# Substitutions in a nanobody designed against a cupin type-2 domain protein

The target was a cupin type-2 domain-containing protein from unclassified candidate division NC10.

Target sequence: MIIHTSAIEGYEPPLPRKGILKYLVDPEKTGAKSFVMGFTSIEPGTGTVLAQHPEEEAYYLLRGRARAMVGGEVKEVGPGTVIFIPSNARHQIDSLGPEPLEFVWTTSPQPKRLAPKENWKKIPPA

Starting nanobody, numbered sequentially rather than by an antibody scheme: DVQLVESGGGLVQPGGSLRLSCAASESISSVFFMAWYRQGPGEQRELVAVIYFRGTTLYADSVKGRFTISRDNAKNMVYLLMSNLRPEDTAVYYCNRGGDDPWGQGTQVTVSS

In silico complex, binder last:
């Protein structure tokens, strides 16, 4: 499958995060079996809840400035940064602005269940 | 773990105001966010207001325009100013930073004529 991300449905996660999440590679959309890839945009001045999970995760920052924590280490970072999140490492990220924070992320192995989307607003493809 | 103690709840009439306080046992100046949650009878806990590291605030639609979250980092305090209270705002209110810290006892707000 070769598709521009503008053609992919997005979601608005509930507070405290404010932004957009798109599943790019997942079992439902692509039939992928080994990993999930997504895109996240976070509005300036907002950020994620603390997360912790057995799946390994990595971010690649595309745009904006961030304050990121992994395993207690906190660092301000910008575009071109790779963030590796080991299995069960606590992690959290803020969008510092003035531009939205945008990054791709990937997890492996696939979680048995993706984040619950039933209460999230859908953002139609362009 | 940060311990959080809520206070300032009480019984008020519809249209009234209350100011809730949250005292943190450790510095909150560098946390990613602080938030107020509420849990009504038989309901799940829901987020109502959040204040982020750099001071941005966000609110649930049900309280927008009526509630104001703020913080005083020097005193390790977070506040929730509630105005124009309605019966549906009746709940136990909790503060938390959205991590794995224990929940406090909360503070009861009852809006009744």
């Amino acid at each position: 499958m070769i598709i521009h991300t503008s053609a992919i449905e997005g979601y608005e996660p509930p507070l405290p995060r404010k932004g957009i999440l798109k599943y790019l590679v997942d079992p439902e959309k692509t039939g992928a079996k080994s990993f999930v890839m997504g895109f996240t945009s976070i509005e300036p001045g907002t950020g994620t809840v603390l997360a912790q999970h057995p799946e390994e995760e990595a971010y690649y920052l595309l745009r904006g400035r961030a304050r990121a924590m992994v395993g207690g280490e906190v660092k301000e970072v910008g575009p071109g940064t790779v963030i590796f999140i080991p299995s069960n490492a606590r992690h959290q990220i803020d969008s510092l602005g003035p531009e939205p924070l945008e990054f791709v992320w990937t997890t492996s192995p696939q979680p048995k269940r993706l984040a619950p989307k039933e209460n999230w607003k859908k953002i139609p493809p362009a | 773990d940060v311990q959080l103690v809520e206070s300032g709840g009480g019984l008020v009439q519809p249209g009234g105001s209350l100011r809730l306080s949250c005292a943190a046992s450790e510095s909150i100046s560098s946390v990613f966010f602080m938030a107020w949650y509420r849990q009504g009878p038989g309901e799940q806990r829901e987020l109502v207001a959040v204040i982020y590291f750099r001071g941005t605030t966000l609110y649930a639609d049900s309280v927008k325009g009526r509630f104001t979250i703020s913080r005083d980092n020097a005193k390790n305090m977070v506040y929730l100013l509630m105005s124009n209270l309605r019966p549906e705002d009746t709940a136990v209110y909790y503060c938390n930073r959205g991590g794995d810290d224990p929940w406090g006892q909360g503070t009861q707000v009852t809006v009744s004529s």

All structures and effects on binding described here were computed, and none was measured in an experiment.

## Trial 1: G98I

The G98I substitution in CDR3 was predicted to diminish binding sharply. The nanobody's Gly98 had made only glancing contact with target Val49 and Leu50, and with isoleucine there the complex could not be modelled reliably. Glycine allows close backbone approach and unusual loop conformations, either of which a β-branched side chain may have prevented.

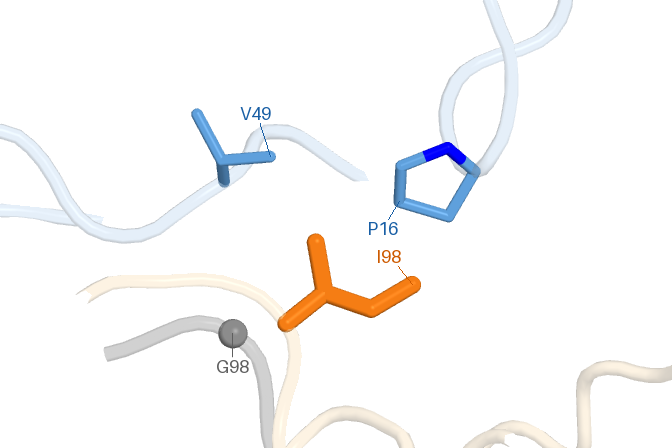
G98I is shown near target Pro16 and Val49, with the old side chain in gray, the new one in orange and target residues in blue, as in all close-ups. In every panel, a dashed line is a polar contact in that particular model; a bond that most other predictions lack is treated as absent in the text.

## Trial 2: Y59L

With Y59L in CDR2, the modelled interface deteriorated severely. The nanobody's Tyr59 had only grazed target Leu15, yet the leucine variant had no dependable binding orientation. So marginal a contact does not explain the result, and the ring may instead have supported the nanobody's own structure.

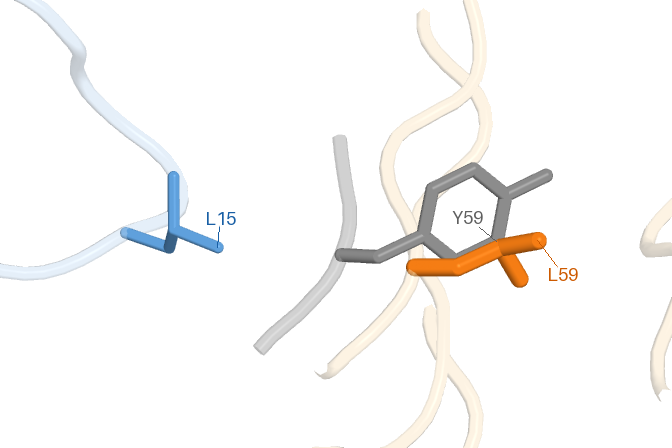
Y59L is shown beside target Leu15.

## Trial 3: Y52F

The Y52F substitution in CDR2 improved the modelled interface. The nanobody's Tyr52 had hydrogen-bonded to the backbone of target Pro16 and rested against Pro16, Gly45 and Thr46. Phenylalanine gave up the hydrogen bond but kept the packing and extended it to target Gly47, while the nanobody's Asp100 gained contact with target Leu50.

Glycine-rich loops expose flat stretches of backbone on which a ring can lie, and a closer fit there probably outweighed the loss of the hydroxyl. Y52F was carried forward.

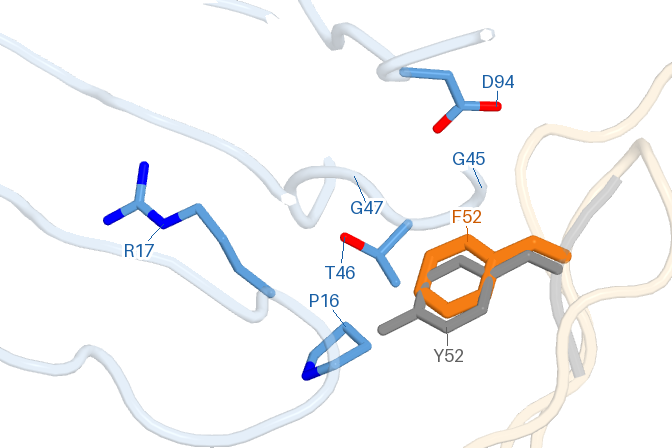
Y52F is shown with target Pro16, Gly45, Thr46 and Gly47.

## Trial 4: T56R

Adding T56R in CDR2 was predicted to boost binding. The nanobody's Thr56 had reached only target Gly45, touching it and hydrogen-bonding to its backbone. Arginine formed a salt bridge with target Glu43, hydrogen-bonded to the backbone of Pro44 and lay along Gly45 and Thr46. The nanobody's Leu58 lost its own contact with Thr46.

Arginine's length and positive charge appeared to suit this loop, letting one side chain cover the surface and reach an acidic partner. T56R joined Y52F in the best design so far.

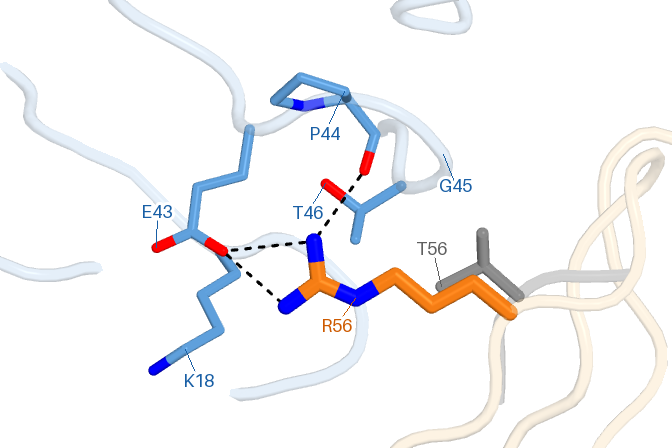
T56R is shown with target Glu43, Pro44, Gly45 and Thr46.

## Trial 5: R54L and D100G

The modelled interface improved when R54L in CDR2 was combined with D100G in CDR3. The nanobody's Arg54, paired with target Glu76 in the starting model, had by this stage come to lie against target Leu96, hydrogen-bonded to its backbone and close to the like charge of Arg65. Leucine kept only the nonpolar contact with Leu96. The nanobody's Asp100 had by then formed a salt bridge with target Arg90, whereas Gly100 merely brushed target Leu50.

Meanwhile, the backbone of the nanobody's Gly98 gained hydrogen bonds to target Gln92 and the Leu50 backbone. Relief of charge repulsion and a better-seated CDR3 may both have contributed, but neither substitution was tested alone. Both were carried forward.

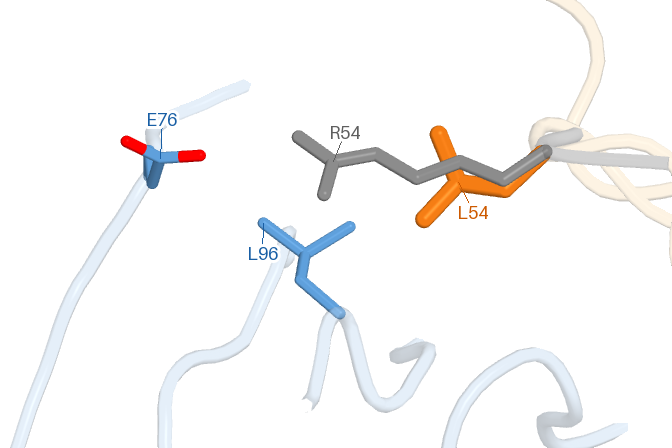
R54L is shown with target Glu76 and Leu96.

## Trial 6: L54Y

Relative to the best design so far, L54Y was predicted to diminish binding. Tyrosine contacted target Leu96 just as the nanobody's Leu54 had, so the contacts offered no clear explanation. A larger, more rigid side chain may have fitted less well without gaining a new partner. Leu54 was retained.

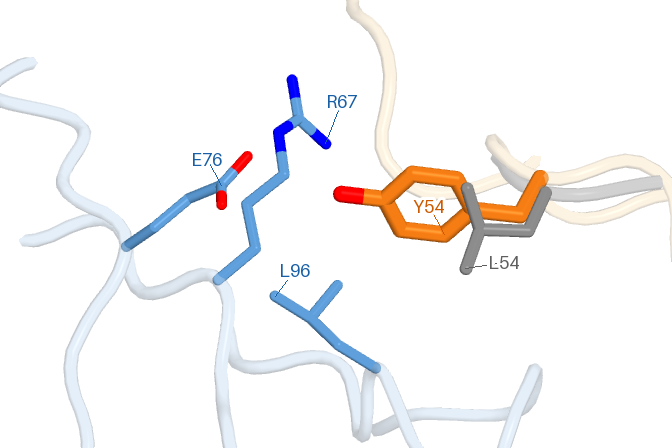
L54Y is shown with target Arg67, Glu76 and Leu96.

## Trial 7: R56N

The R56N substitution caused the modelled interface to deteriorate. Asparagine still touched target Gly45, but the salt bridge to Glu43, the hydrogen bond to the Pro44 backbone and the contact with Thr46 all disappeared. Like the original threonine, it was short and neutral, which supported the inference that reach and positive charge mattered at this nanobody position. Arg56 stayed.

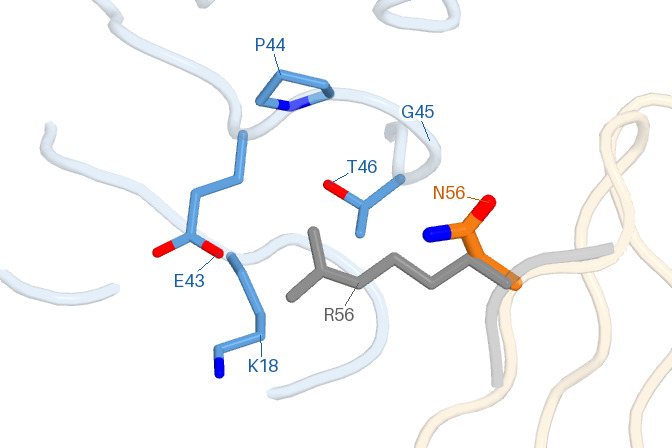
R56N is shown with target Glu43, Pro44, Gly45 and Thr46.

## Trial 8: V50L and L54H

Together, the CDR2 substitutions V50L and L54H were predicted to diminish binding greatly. The nanobody's Leu50 kept the contact that valine had made with target Pro16. Its His54 left target Leu96 for Gly45, touching that residue and hydrogen-bonding to its backbone. Elsewhere, the nanobody's framework Leu47 lost contact with target Pro16, and its Arg56 came near the positively charged target Lys18.

These changes suggested that CDR2 had shifted unfavorably, through extra bulk at position 50, the polar ring at position 54, or both. Neither substitution was kept.

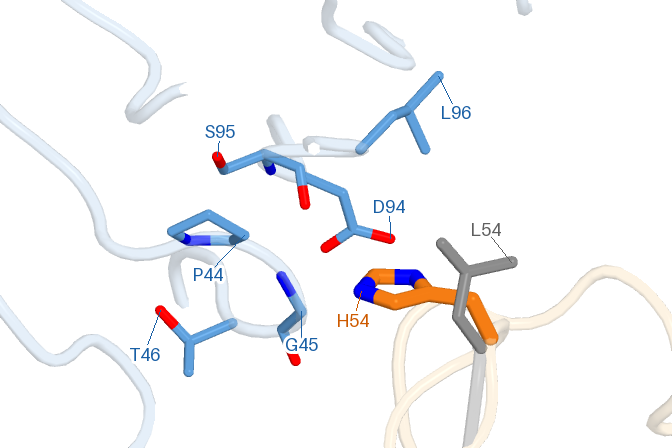
L54H is shown with target Gly45, Thr46 and Leu96.

## Trial 9: F52N and R56D

A severe deterioration of the modelled interface followed F52N and R56D. The nanobody's Phe52 had covered target Pro16 and Gly45 through Gly47, and its Arg56 had paired with target Glu43. The variant could not be placed on the target with confidence. Asparagine lacked the broad ring surface, and aspartate would have brought a negative charge toward Glu43, so either could have been responsible.

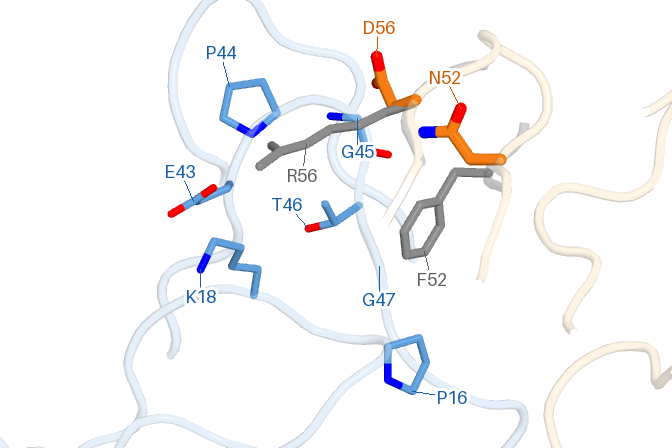
F52N and R56D are laid onto the earlier design's pose, with target Pro16, Glu43, Gly45, Thr46 and Gly47.

## Trial 10: Y59F

The Y59F substitution left predicted binding essentially unchanged. Phenylalanine, like the nanobody's Tyr59, made only faint contact with target Leu15. Set beside Y59L, this suggested that the aromatic ring mattered and the hydroxyl did not, possibly for reasons internal to the nanobody. The best design so far kept Tyr59.

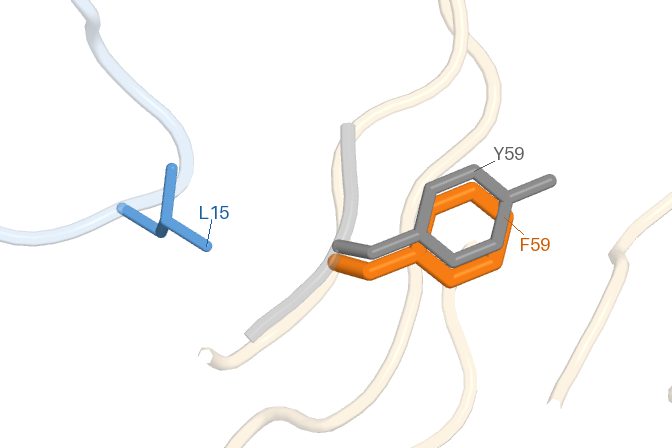
Y59F is shown beside target Leu15.

## Trial 11: F32T and F53W

When F32T in CDR1 was paired with F53W in CDR2, the modelled interface deteriorated. The nanobody's Phe32 had spanned a strand surface formed by target Arg67, Met69, Gln92, Ile93 and Asp94. Threonine touched target Gly47, Gln92 and Asp94 and hydrogen-bonded to the latter pair, but no longer reached Arg67, Met69 or Ile93. The nanobody's Phe53 had lain against target Arg67 and Leu96, whereas tryptophan contacted Gly45, Thr46, Asp94 and Leu96.

The backbone hydrogen bond from the nanobody's Val31 to target Arg67 was also lost, as were the contacts of its Leu54 with target Leu96 and its Arg56 with target Gly45. The new interactions apparently did not make up for the withdrawal from Arg67 and its neighbors, although the effects of the two substitutions could not be separated. The pair was discarded.

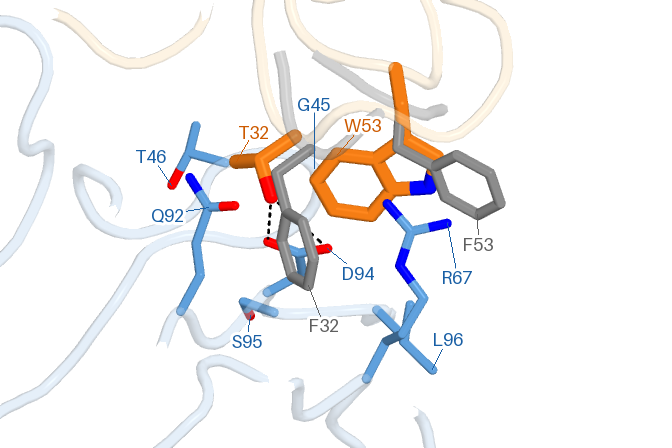
F32T and F53W are shown with target Gly45, Thr46, Arg67, Gln92, Asp94 and Leu96.

## Trial 12: F32L and F53K

The combination of F32L and F53K was predicted to diminish binding drastically. Both of the replaced nanobody rings had rested on target Arg67, and no reliable complex emerged without them. Leucine offered less flat surface to the strands, while lysine would have placed a positive charge near Arg67. This trial alone could not apportion the loss.

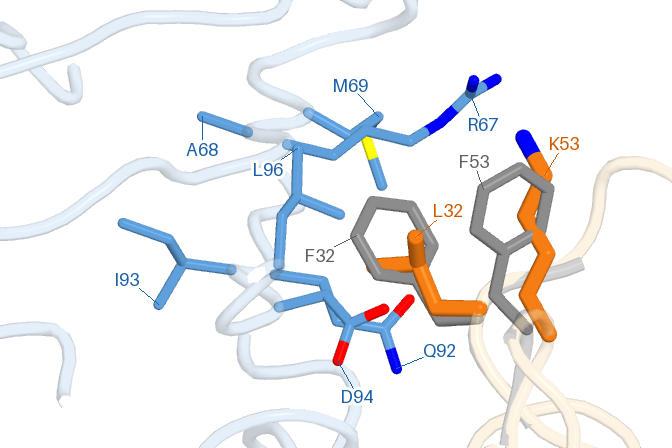
F32L and F53K are shown with target Arg67, Met69, Gln92, Ile93, Asp94 and Leu96.

## Trial 13: F32Y and Y59S

With F32Y and Y59S, the modelled interface deteriorated markedly. The nanobody's Tyr32 left the strand surface that phenylalanine had covered and contacted target Leu50 instead. Its Ser59 remained in marginal contact with target Leu15. The backbone of the nanobody's Val31 gained a hydrogen bond to target Gln92, while that of its Gly98 lost one.

The added hydroxyl may not have fitted at position 32. However, Y59S removed a ring whose replacement had already proved costly in trial 2, so the outcome could not be assigned to F32Y.

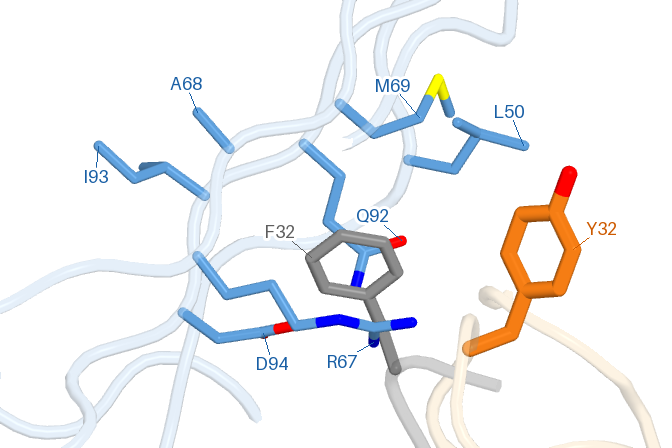
F32Y is shown with target Leu50, Arg67, Met69, Gln92, Ile93 and Asp94.

## Trial 14: F32E and L54F

Predicted binding was greatly diminished by F32E together with L54F. The variant had no trustworthy pose from which to read new contacts. At nanobody position 32, glutamate would have replaced a ring with a negative charge near target Asp94 and the nonpolar Met69 and Ile93. At position 54, phenylalanine put a ring beside target Leu96, where tyrosine had already fared worse than leucine. Both may have contributed.

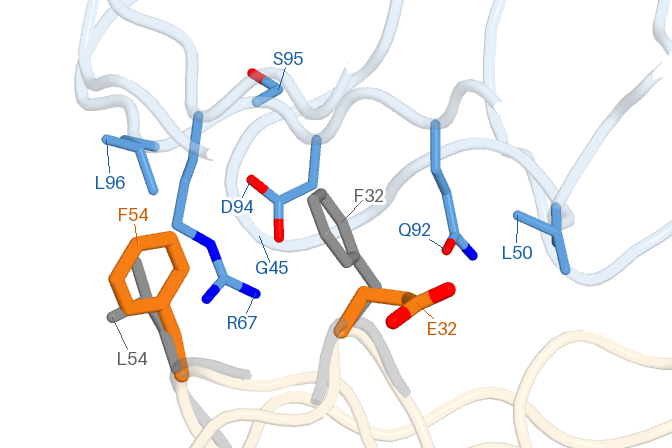
F32E and L54F are laid onto the earlier design's pose, with target Arg67, Gln92, Asp94 and Leu96.

## Trial 15: F53V

The single substitution F53V was predicted to diminish binding. The nanobody's Phe53 had sat against target Arg67 and Leu96, whereas valine only skimmed Arg67 and Asp94. The nanobody's Leu58 regained contact with target Thr46, which did not compensate. Valine was probably too short to bridge Arg67 and Leu96, and it lacked the aromatic face that can interact favorably with arginine. Phe53 was retained.

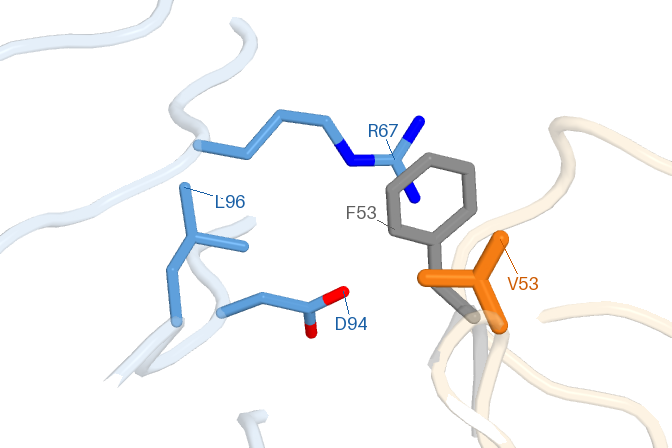
F53V is shown with target Arg67, Asp94 and Leu96.

## Trial 16: F32L

On its own, F32L made the modelled interface deteriorate severely. With the nanobody's Phe32 no longer spanning the target strands from Arg67 to Asp94, the position of the binder became uncertain. F32L was therefore sufficient for a loss like that in trial 12, even without F53K. Because leucine is also hydrophobic, the size and flat shape of phenylalanine were likely to matter here.

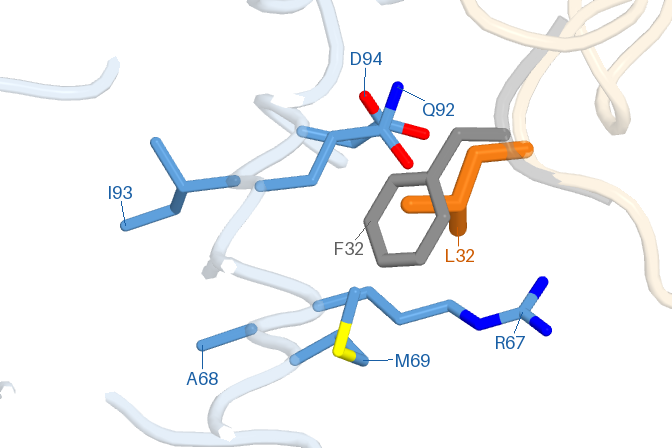
F32L is shown with target Arg67, Met69, Gln92, Ile93 and Asp94.

## Trial 17: S30Y and F32S

The CDR1 pair S30Y and F32S was predicted to diminish binding substantially. The nanobody's Tyr30 kept the backbone hydrogen bond that serine had made to target Arg67 and added one to Gln92. Its Ser32 hydrogen-bonded to target Asp94 and the Thr48 backbone but lost phenylalanine's broad packing.

The disturbance spread further. The nanobody's Phe52, Leu58 and Gly98 lost their interactions with target Gly47, Leu15 and Gln92, respectively, and its Arg56 and Arg97 approached the like charges of target Lys18 and Arg90. As in trial 11, new hydrogen bonds seemed a poor exchange for the ring, although a contribution from S30Y could not be excluded.

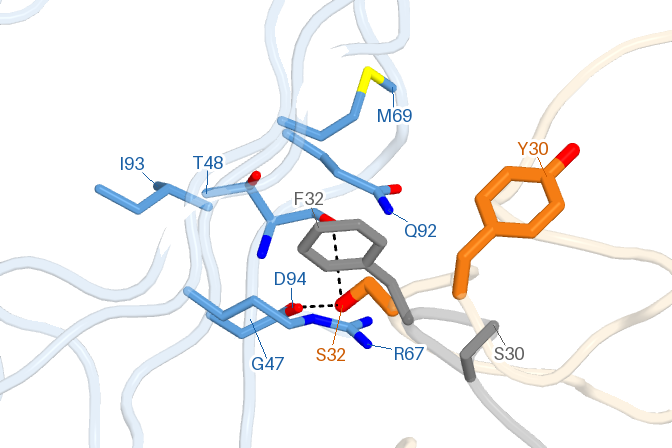
S30Y and F32S are shown with target Thr48, Arg67, Gln92 and Asp94.

## Trial 18: F52S

The modelled interface deteriorated sharply with F52S. The nanobody's Phe52 had linked target Pro16 to the loop of Gly45, Thr46 and Gly47, and the serine variant yielded no credible binding arrangement. Tyrosine and phenylalanine had both supported a complex, while serine and asparagine (the latter alongside R56D) had not, pointing to a need for an aromatic ring.

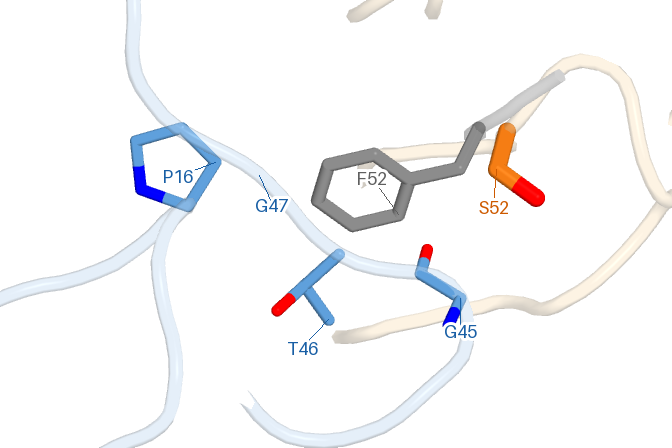
F52S is shown with target Pro16, Gly45, Thr46 and Gly47.

## The final design

The best design overall came from trial 5 and carried Y52F, R54L, T56R and D100G. Its interface was modelled with confidence, and its predicted binding was far better than that of the starting nanobody.

Final sequence: DVQLVESGGGLVQPGGSLRLSCAASESISSVFFMAWYRQGPGEQRELVAVIFFLGRTLYADSVKGRFTISRDNAKNMVYLLMSNLRPEDTAVYYCNRGGGDPWGQGTQVTVSS

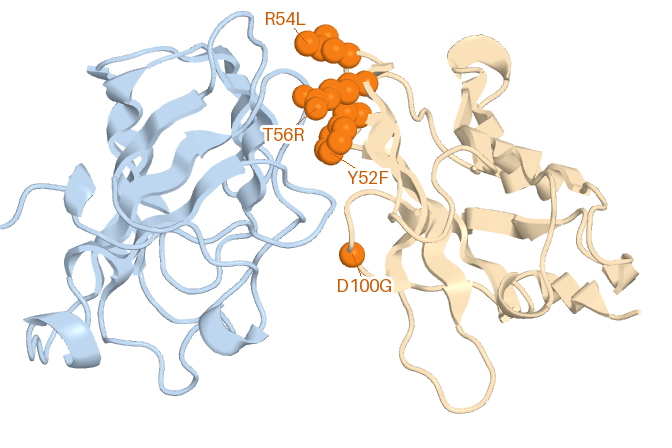
The final complex is shown with the target in pale blue, the nanobody in pale orange and the side chains that differ from the start as orange spheres.

## What the predictions favored against this target

The predictions favored a binder built around aromatic side chains. Phenylalanine at nanobody position 32 covered the target's strand surface at Arg67, Met69, Gln92, Ile93 and Asp94, and even leucine could not replace it. Phenylalanine was also preferred at position 52, against target Pro16 and Gly45 through Gly47, and at position 53, against target Arg67 and Leu96.

Around these rings, the models favored a long, positive side chain at nanobody position 56 to reach target Glu43, and leucine over tyrosine at position 54 beside target Leu96. Glycine at position 98 left the backbone free to hydrogen-bond with target Leu50 and Gln92, while Gly100 was supported only in combination with Leu54. Position 59 accepted tyrosine or phenylalanine despite making little contact. The nanobody's Phe33, Leu47, Val50 and Leu58 supplied nonpolar contacts around target Leu15 and Pro16, although their individual importance was not tested.

The predictions argued against trading the rings at nanobody positions 32, 52, 53 and 59 for aliphatic or small polar side chains, even when new hydrogen bonds formed. They also disfavored isoleucine at position 98, short side chains at position 56 and, on the less certain evidence of paired substitutions, like charges near target Glu43, Arg67 or Asp94.